# A Nanobody Against a Helical Protein from Rhodobacterales

An arginine stands midway along a helical surface of the target, a coiled coil domain-containing protein from Rhodobacterales. Its side chain combines a hydrocarbon stem with a charged, hydrogen-bonding tip, and small alanines and acidic residues lie nearby.

Target sequence: MDRKDAFQEKMQAQLDEWTAEIAKLRAQAEQAQADAKLKYLEEIDTLREHQLKAELKLKEIQDAQGEAWKDMKSGAEAAWDNMNDAMKTAWKRFS

Starting nanobody sequence: EVQLVESGGGLVQAGGSLRLSCVASGIIIGRNAMAWYRQPPGNERDWVATIALGRIYYADSVKGRFTVSRDNAKNTLYLQMNSLEPEDTATYYCWDFFHDIWGQGTLVTVSS

Modelled complex:
């Protein structure tokens, strides 16, 4: 496994874990009362926007030729930090 | 293009069993969050179950009677429905959380 593959595998694993966590939050929202449910689903939409941005960054790295992916690492790491912060905020609101 | 196609619905007597299938194309179900929803006649769509990264969550109304599984080789999600009750009568949909894509639905009718 080369360094690019290792980086992609690590990032994909974290993205998969966030997908599972967001799915759990949505399952909780589906059982909420109608007025609370709408608010929780809006929060989930916000998380999904961050997730889509993170996925796009990973795809850019996957498509990069040769060593070009190394120049994309900081942008990908920033997207991961934003997603992690959004998840922390969401867990506080759902807890 | 992402497509989900449900099948396996039909008429069954109370206490019976059915297995629903959701065949996916354009995605790999093993990496996605997938869900089953159902819409009883004249009612809103209800959440049934969710699977993500090997974690499975069930609505209280179906827990212990319904089982979600997947076959990654066939890219297929299953819903095994046992001890069916008339209240389980609905059109069942599979749903891809990430792409917000629904299947066409498969009708399950449970007669008393």
């Amino acid at each position: 496994m080369d360094r690019k593959d290792a980086f992609q595998e690590k990032m994909q694993a974290q993205l998969d874990e966030w997908t599972a966590e967001i799915a759990k939050l949505r399952a909780q929202a589906e059982q909420a009362q109608a007025d609370a449910k709408l608010k929780y689903l809006e929060e989930i939409d916000t998380l999904r926007e961050h997730q889509l941005k993170a996925e796009l960054k990973l795809k850019e790295i996957q498509d990069a030729q040769g060593e070009a992916w190394k120049d994309m690492k900081s942008g990908a790491e920033a997207a991961w930090d934003n997603m992690n912060d959004a998840m922390k905020t969401a867990w506080k609101r759902f807890s | 293009e992402v497509q989900l196609v449900e099948s396996g619905g039909g008429l069954v007597q109370a206490g019976g069993s059915l297995r629903l299938s959701c065949v996916a194309s354009g995605i790999i179900i093993g990496r996605n969050a997938m869900a089953w929803y159902r819409q009883p006649p004249g009612n809103e769509r209800d959440w049934v179950a969710t699977i993500a990264l090997g974690r499975i969550y069930y609505a209280d109304s179906v827990k212990g009677r319904f089982t979600v599984s997947r076959d990654n080789a066939k890219n297929t999600l299953y819903l095994q429905m046992n001890s069916l009750e008339p209240e389980d009568t609905a059109t069942y949909y599979c749903w891809d959380f990430f792409h917000d894509i629904w299947g066409q639905g498969t009708l399950v009718t449970v007669s008393s």

That arginine is target Arg26. Numbering runs sequentially along each chain and follows no antibody scheme. None of these binders has been made or assayed, so every structure and binding effect is a computed prediction. Each step is compared with the parent sequence, the best design up to that point. The first parent is the starting nanobody, which cannot be placed reliably on the target.

## Ala52→Leu/Asp100→Trp

Consider Ala52→Leu/Asp100→Trp. Relative to the parent sequence, predicted affinity is lowered. These replacements add hydrophobic bulk to the binding loops CDR2 and CDR3, respectively, and remove a negative charge. Neither design has a dependable pose, so contacts cannot explain the loss.

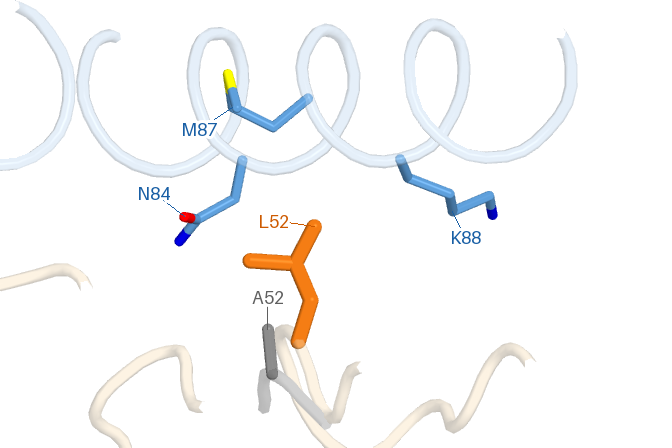
Ala52→Leu near target Asn84, Met87 and Lys88, with the old binder laid onto the new pose, the old side chain gray, the new one orange and target residues blue. Each close-up shows one of several predicted models, with close polar atoms joined by dashes; the description keeps to bonds found in a majority of the models.

## Tyr57→Glu

Following Tyr57→Glu, the complex shows impaired predicted binding. An aromatic ring in CDR2 gives way to a flexible acid. With the binding geometry uncertain, either the missing ring or the added charge could be responsible.

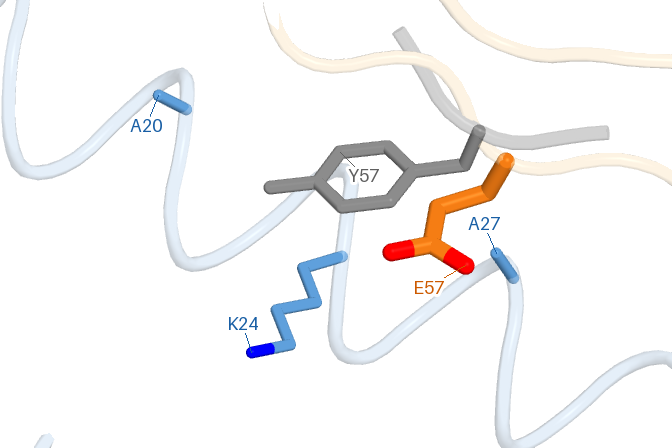
Tyr57→Glu with target Ala20, Lys24 and Ala27.

## Ala52→Leu

In the event of Ala52→Leu alone, affinity is expected to decrease. Leucine is thus unfavorable even without the replacement at binder position 100. This CDR2 site may have little room, although no reliable pose confirms it.

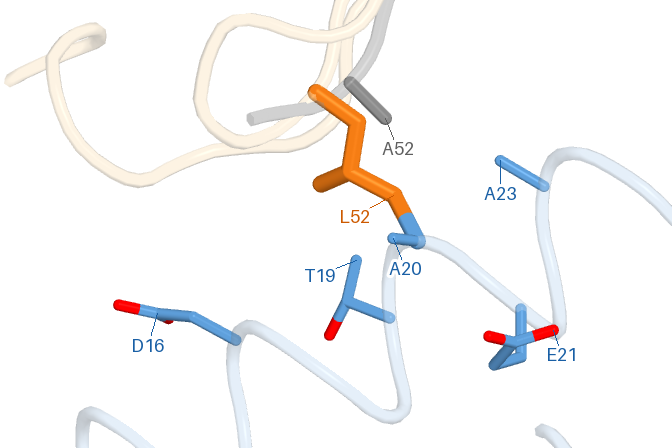
Ala52→Leu with target Asp16, Thr19, Ala20 and Ala23.

## Leu53→Ser

With Leu53→Ser, the binder is predicted to bind less avidly. Serine removes nonpolar surface from CDR2, which might cost packing, but the binder's placement remains unresolved.

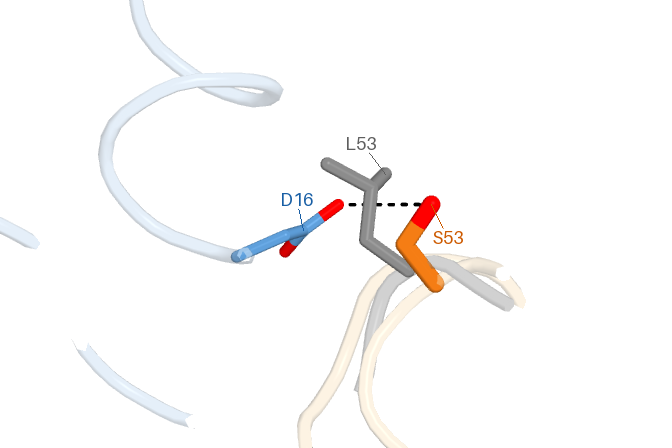
Leu53→Ser near target Asp16, with the old binder laid onto the new pose.

## Asp100→Tyr

Engineered into the parent sequence, Asp100→Tyr loosens modelled binding. A short acid in CDR3 becomes a large neutral ring, and there are no trustworthy contacts to separate the effects of charge and size.

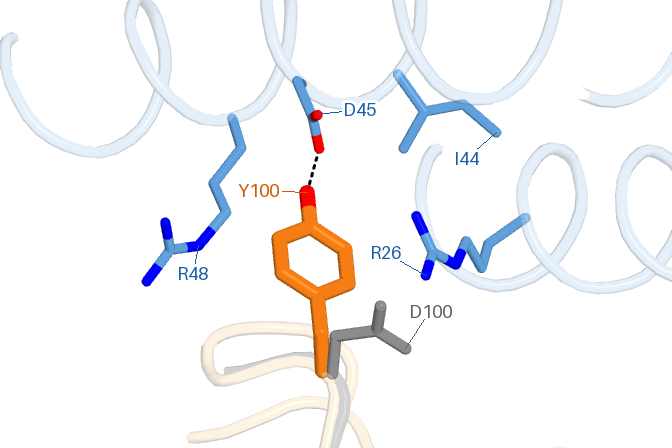
Asp100→Tyr near target Arg26, Ile44, Asp45 and Arg48, with the old binder laid onto the new pose.

## Phe97→Tyr

Phe97→Tyr: essentially no change in predicted binding. The variant does take a defined position, in which this CDR3 tyrosine rests against target Ile22 and hydrogen-bonds to target Gln51. These contacts bring no clear advantage, and the starting nanobody remains the parent sequence.

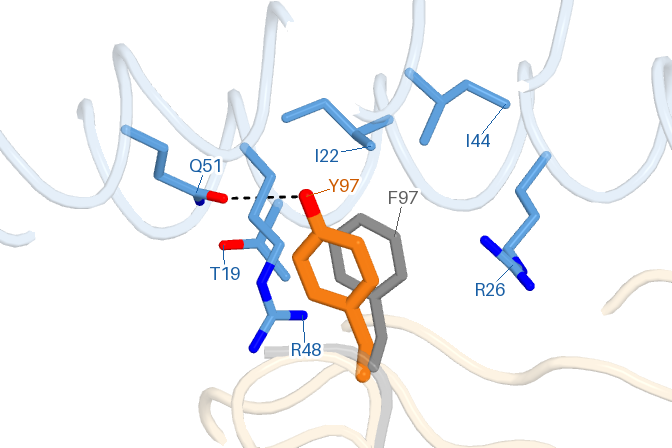
Phe97→Tyr with target Ile22, Arg26, Arg48 and Gln51.

## Phe97→Gln

Consider Phe97→Gln. Relative to the parent sequence, computed affinity is raised. The binder now has a credible pose, with Gln97 lying against target Arg26 and hydrogen-bonding to it. An amide can accept a hydrogen bond from arginine, and a slender polar side chain plausibly suits this spot better than either aromatic ring. Gln97 is carried forward.

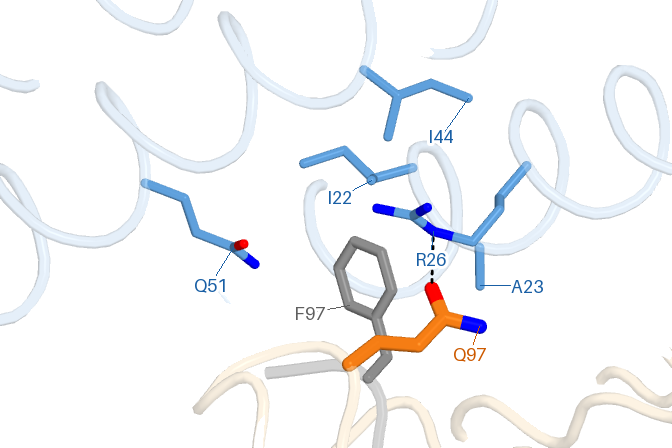
Phe97→Gln with target Ile22, Ala23, Arg26 and Gln51.

## Arg31→Leu/Arg55→Val

Following Arg31→Leu/Arg55→Val, predicted binding is severely impaired. In the parent sequence, Arg31 of CDR1 contacts target Gln12 and Asp16, forming a salt bridge with the latter. Arg55 of CDR2 pairs with target Glu17 and lies against target Ala20. Aliphatic side chains can make neither salt bridge, and the variant has no settled pose. This step alone cannot apportion the damage.

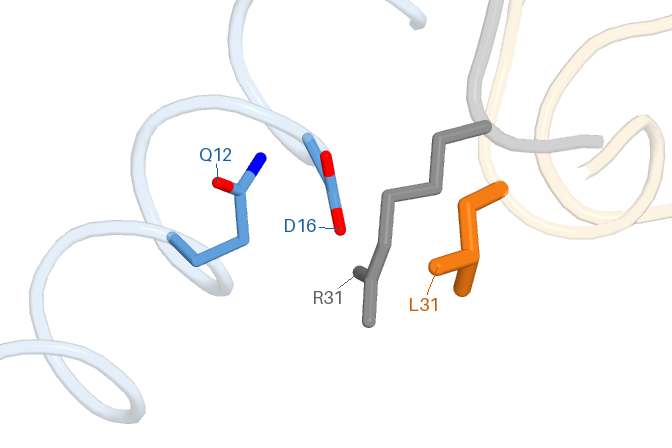
Arg31→Leu with target Gln12 and Asp16.

## Arg55→Ser

In the event of Arg55→Ser, affinity is expected to stay about the same. Serine gives up the contacts with target Glu17 and Ala20, and binder Ala52 also loses touch with Ala20. The salt bridge therefore appears dispensable, perhaps because water competes well for an exposed ion pair. That points toward Arg31 as the costlier loss in the preceding step, although valine at position 55 is not examined alone. The parent sequence keeps Arg55.

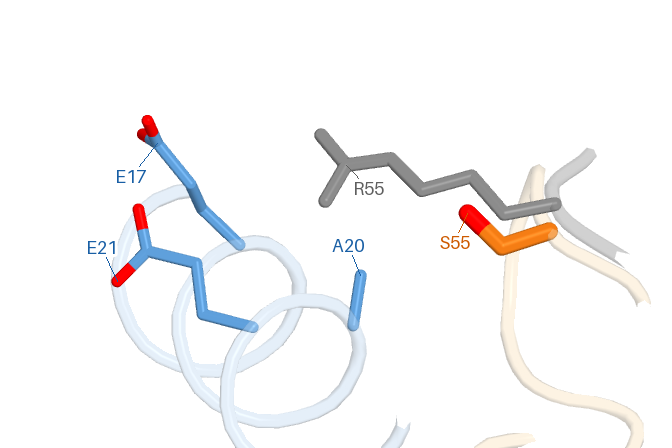
Arg55→Ser with target Glu17, Ala20 and Glu21.

## Tyr57→Ser

With Tyr57→Ser, the binder is predicted to bind far less avidly. The CDR2 tyrosine covers target Lys24 and Ala27, whereas the serine variant cannot be positioned with confidence. Since glutamate is also unfavorable here, the likely requirement is a broad ring that can span the lysine stem and the alanine methyl group.

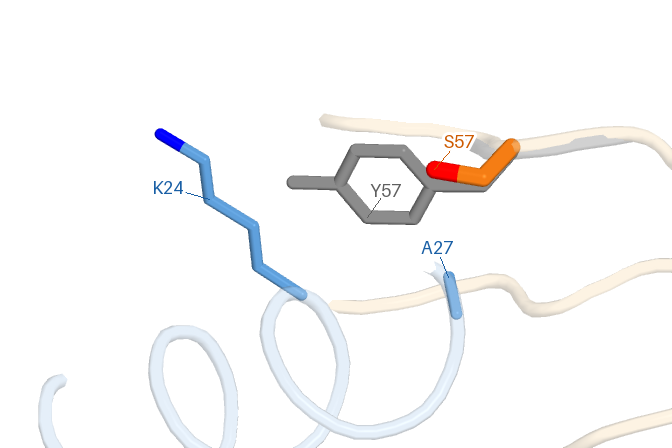
Tyr57→Ser near target Lys24 and Ala27, with the variant laid onto the earlier design's pose.

## Thr50→Glu/Asp100→Gly

Engineered into the parent sequence, Thr50→Glu/Asp100→Gly greatly loosens modelled binding. Thr50 of CDR2 only grazes target Ala23, as Asp100 of CDR3 does target Arg48, yet replacing them leaves the pose uncertain. Such light contacts do not explain so large a loss. A poorly accommodated glutamate or a more flexible CDR3 could contribute.

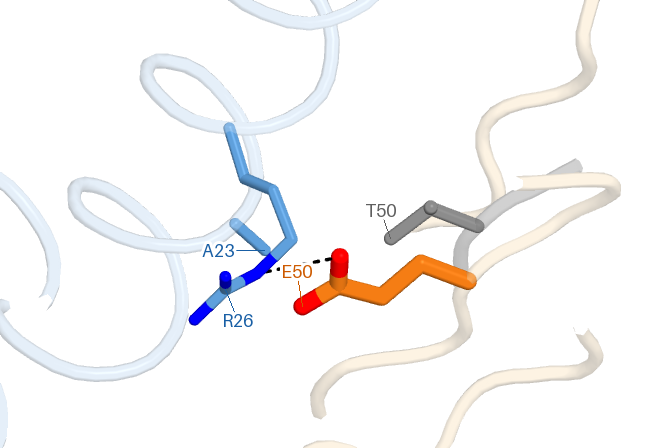
Thr50→Glu with target Ala23 and Arg26.

## Arg31→Lys

Arg31→Lys: a worse binder, by prediction. Lysine keeps the salt bridge to target Asp16 but loses arginine's packing against that residue and target Gln12. Positive charge alone seems insufficient in this part of CDR1, where arginine's longer reach and flat guanidinium group may matter.

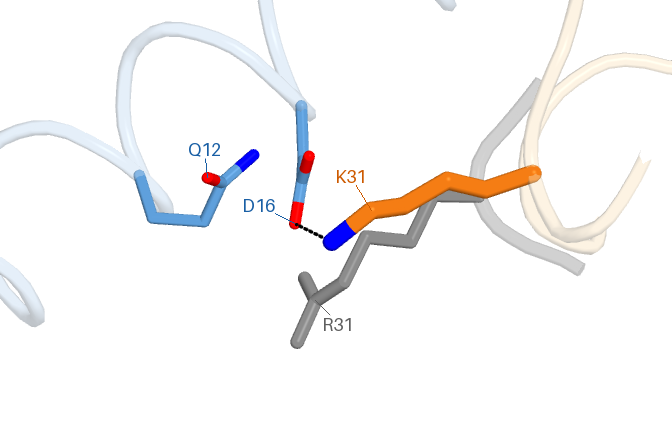
Arg31→Lys with target Gln12 and Asp16.

## Ile56→Thr

Consider Ile56→Thr. Relative to the parent sequence, predicted affinity is raised. Neither side chain at this CDR2 position makes lasting contact with the target, and binder Arg31 loses its packing against target Asp16 while keeping the salt bridge. The contacts do not account for the gain, which might arise from a change in loop conformation. Thr56 joins Gln97 in the parent sequence.

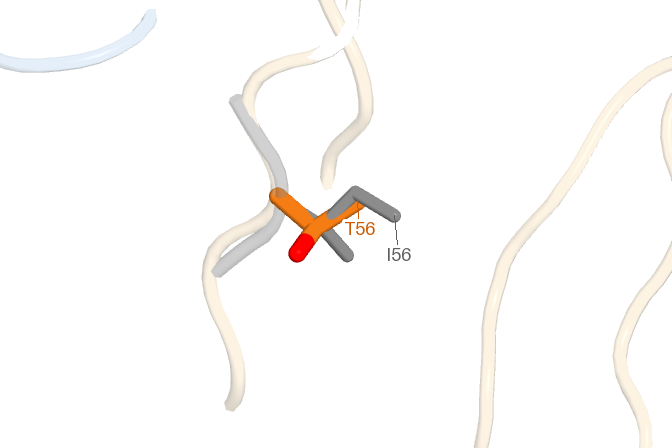
Ile56→Thr, with no target residue close enough to be drawn.

## Arg31→Tyr/His99→Ser

Following Arg31→Tyr/His99→Ser, computed binding is sharply impaired. Tyrosine cannot reproduce the salt bridge from Arg31 to target Asp16, and no dependable pose survives. His99 of CDR3 has no persistent target contact in the parent sequence, so the arginine is the likelier cause, though the two replacements are not separated.

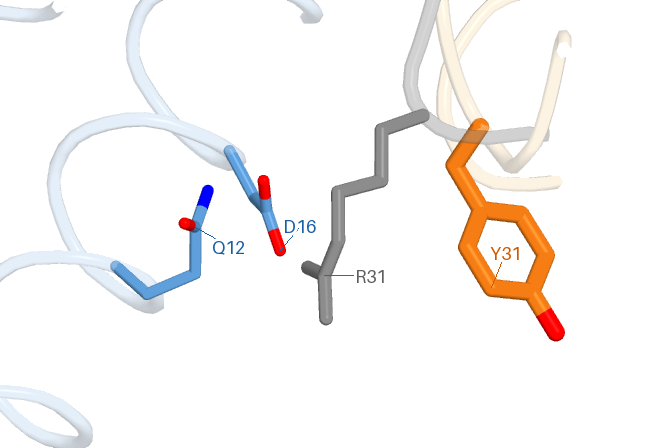
Arg31→Tyr near target Gln12 and Asp16, with the variant laid onto the earlier design's pose.

## Asn32→Ser/Phe98→Met

In the event of Asn32→Ser/Phe98→Met, affinity is expected to increase. Position 32 of CDR1 merely brushes target Thr19, both before and after. In CDR3, Phe98 lies against target Gln51, Leu52 and Glu55 and makes a backbone hydrogen bond to target Arg48, while Met98 retains only the packing with Gln51 and Glu55.

Lost contacts do not explain an improvement. Flexible methionine might let the loop settle more comfortably, but neither replacement can be credited alone. Both are carried forward.

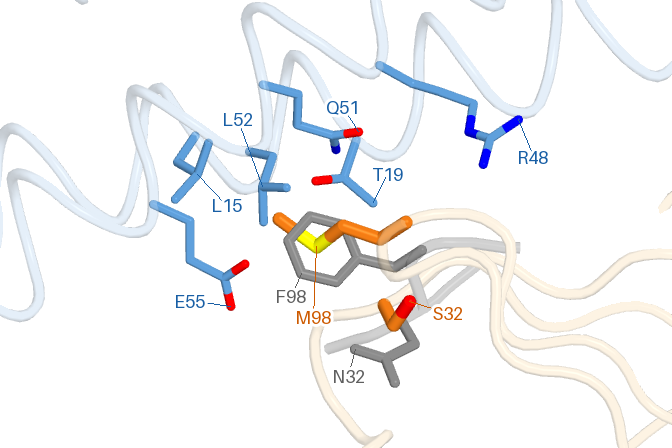
Asn32→Ser/Phe98→Met with target Thr19, Arg48, Gln51, Leu52 and Glu55.

## Arg31→Lys beside Ser32

With Arg31→Lys in the updated parent sequence, the binder is again predicted to bind less avidly. This time lysine sustains neither the contact with target Gln12 nor the salt bridge to target Asp16. The same outcome in two backgrounds strengthens the case for arginine itself.

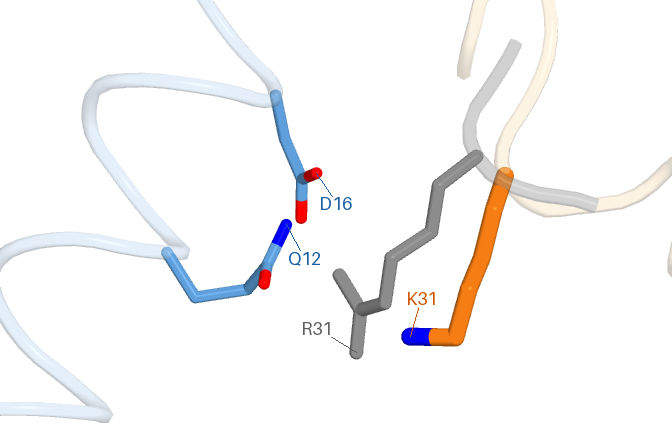
Arg31→Lys with target Gln12 and Asp16.

## Met98→Thr

Engineered into the parent sequence, Met98→Thr roughly preserves modelled binding. Threonine gives up the packing against target Gln51 and Glu55 but recovers the backbone hydrogen bond to target Arg48. The two effects may offset each other. The parent sequence keeps Met98.

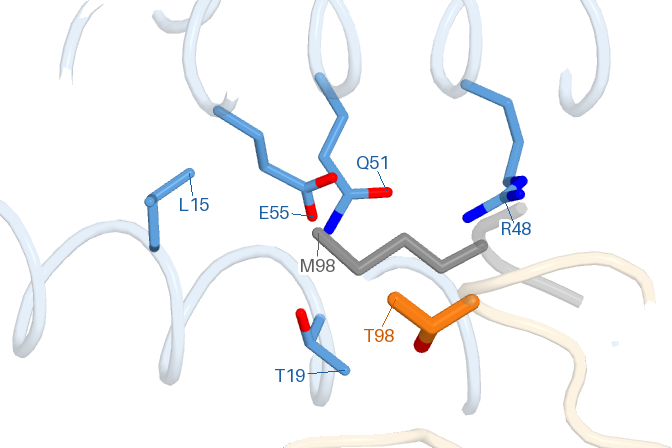
Met98→Thr with target Arg48, Gln51 and Glu55.

## Ala52→Gly/Arg55→Tyr

Ala52→Gly/Arg55→Tyr: a far worse binder, by prediction. Both original CDR2 residues rest on target Ala20, and Arg55 pairs with target Glu17. Afterward, Gly52 has no stable contact and Tyr55 only skims target Thr19. Arg55→Ser sheds the same contacts without a clear penalty, so their loss is an incomplete explanation. Glycine may loosen the loop, or the tyrosine ring may be hard to accommodate.

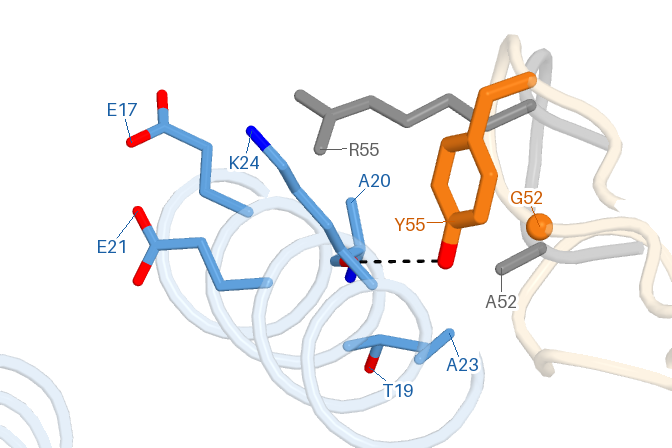
Ala52→Gly/Arg55→Tyr with target Glu17, Thr19, Ala20 and Lys24.

## The resulting design

The best design carries Asn32→Ser/Ile56→Thr/Phe97→Gln/Phe98→Met. It is predicted to bind far better than the starting nanobody, and its interface is modelled with moderate confidence.

Final sequence: EVQLVESGGGLVQAGGSLRLSCVASGIIIGRSAMAWYRQPPGNERDWVATIALGRTYYADSVKGRFTVSRDNAKNTLYLQMNSLEPEDTATYYCWDQMHDIWGQGTLVTVSS

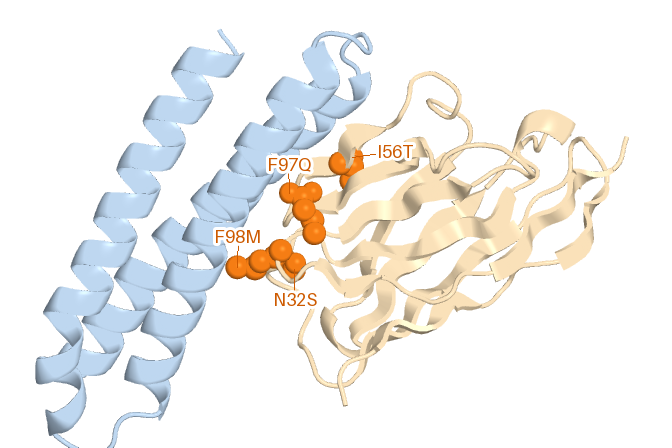
The whole final complex, with the target pale blue, the binder pale orange and the side chains that differ from the start as orange spheres.

## What this target wants from a binder

The predictions favor arginine at binder position 31, facing target Gln12 and Asp16, and tyrosine at 57, covering target Lys24 and Ala27. Between them, the small Ala52 and nonpolar Leu53 of the binder meet target Ala20. Against target Arg26, glutamine at 97 is preferred to either ring tried, although the final model retains only its packing, alongside that of binder Trp95.

The rest of the CDR3 contact comes from Met98 against target Gln51 and Glu55, His99 hydrogen-bonded to target Glu55, and Asp100 in a salt bridge with target Arg48. In the framework, Tyr37 hydrogen-bonds to target Glu30 and Trp47 lies over target Ala27, Glu30 and Gln31, though neither is varied. Threonine is favored over isoleucine at binder position 56 despite making no lasting contact, and there is room for serine at 55 or threonine at 98.

The predictions argue against replacing Arg31, even with lysine, and against removing the ring at 57, enlarging 52 to leucine, shrinking 53 to serine or placing tyrosine at 100. They also strongly disfavor glycine at 52 combined with tyrosine at 55, and glutamate at 50 combined with glycine at 100.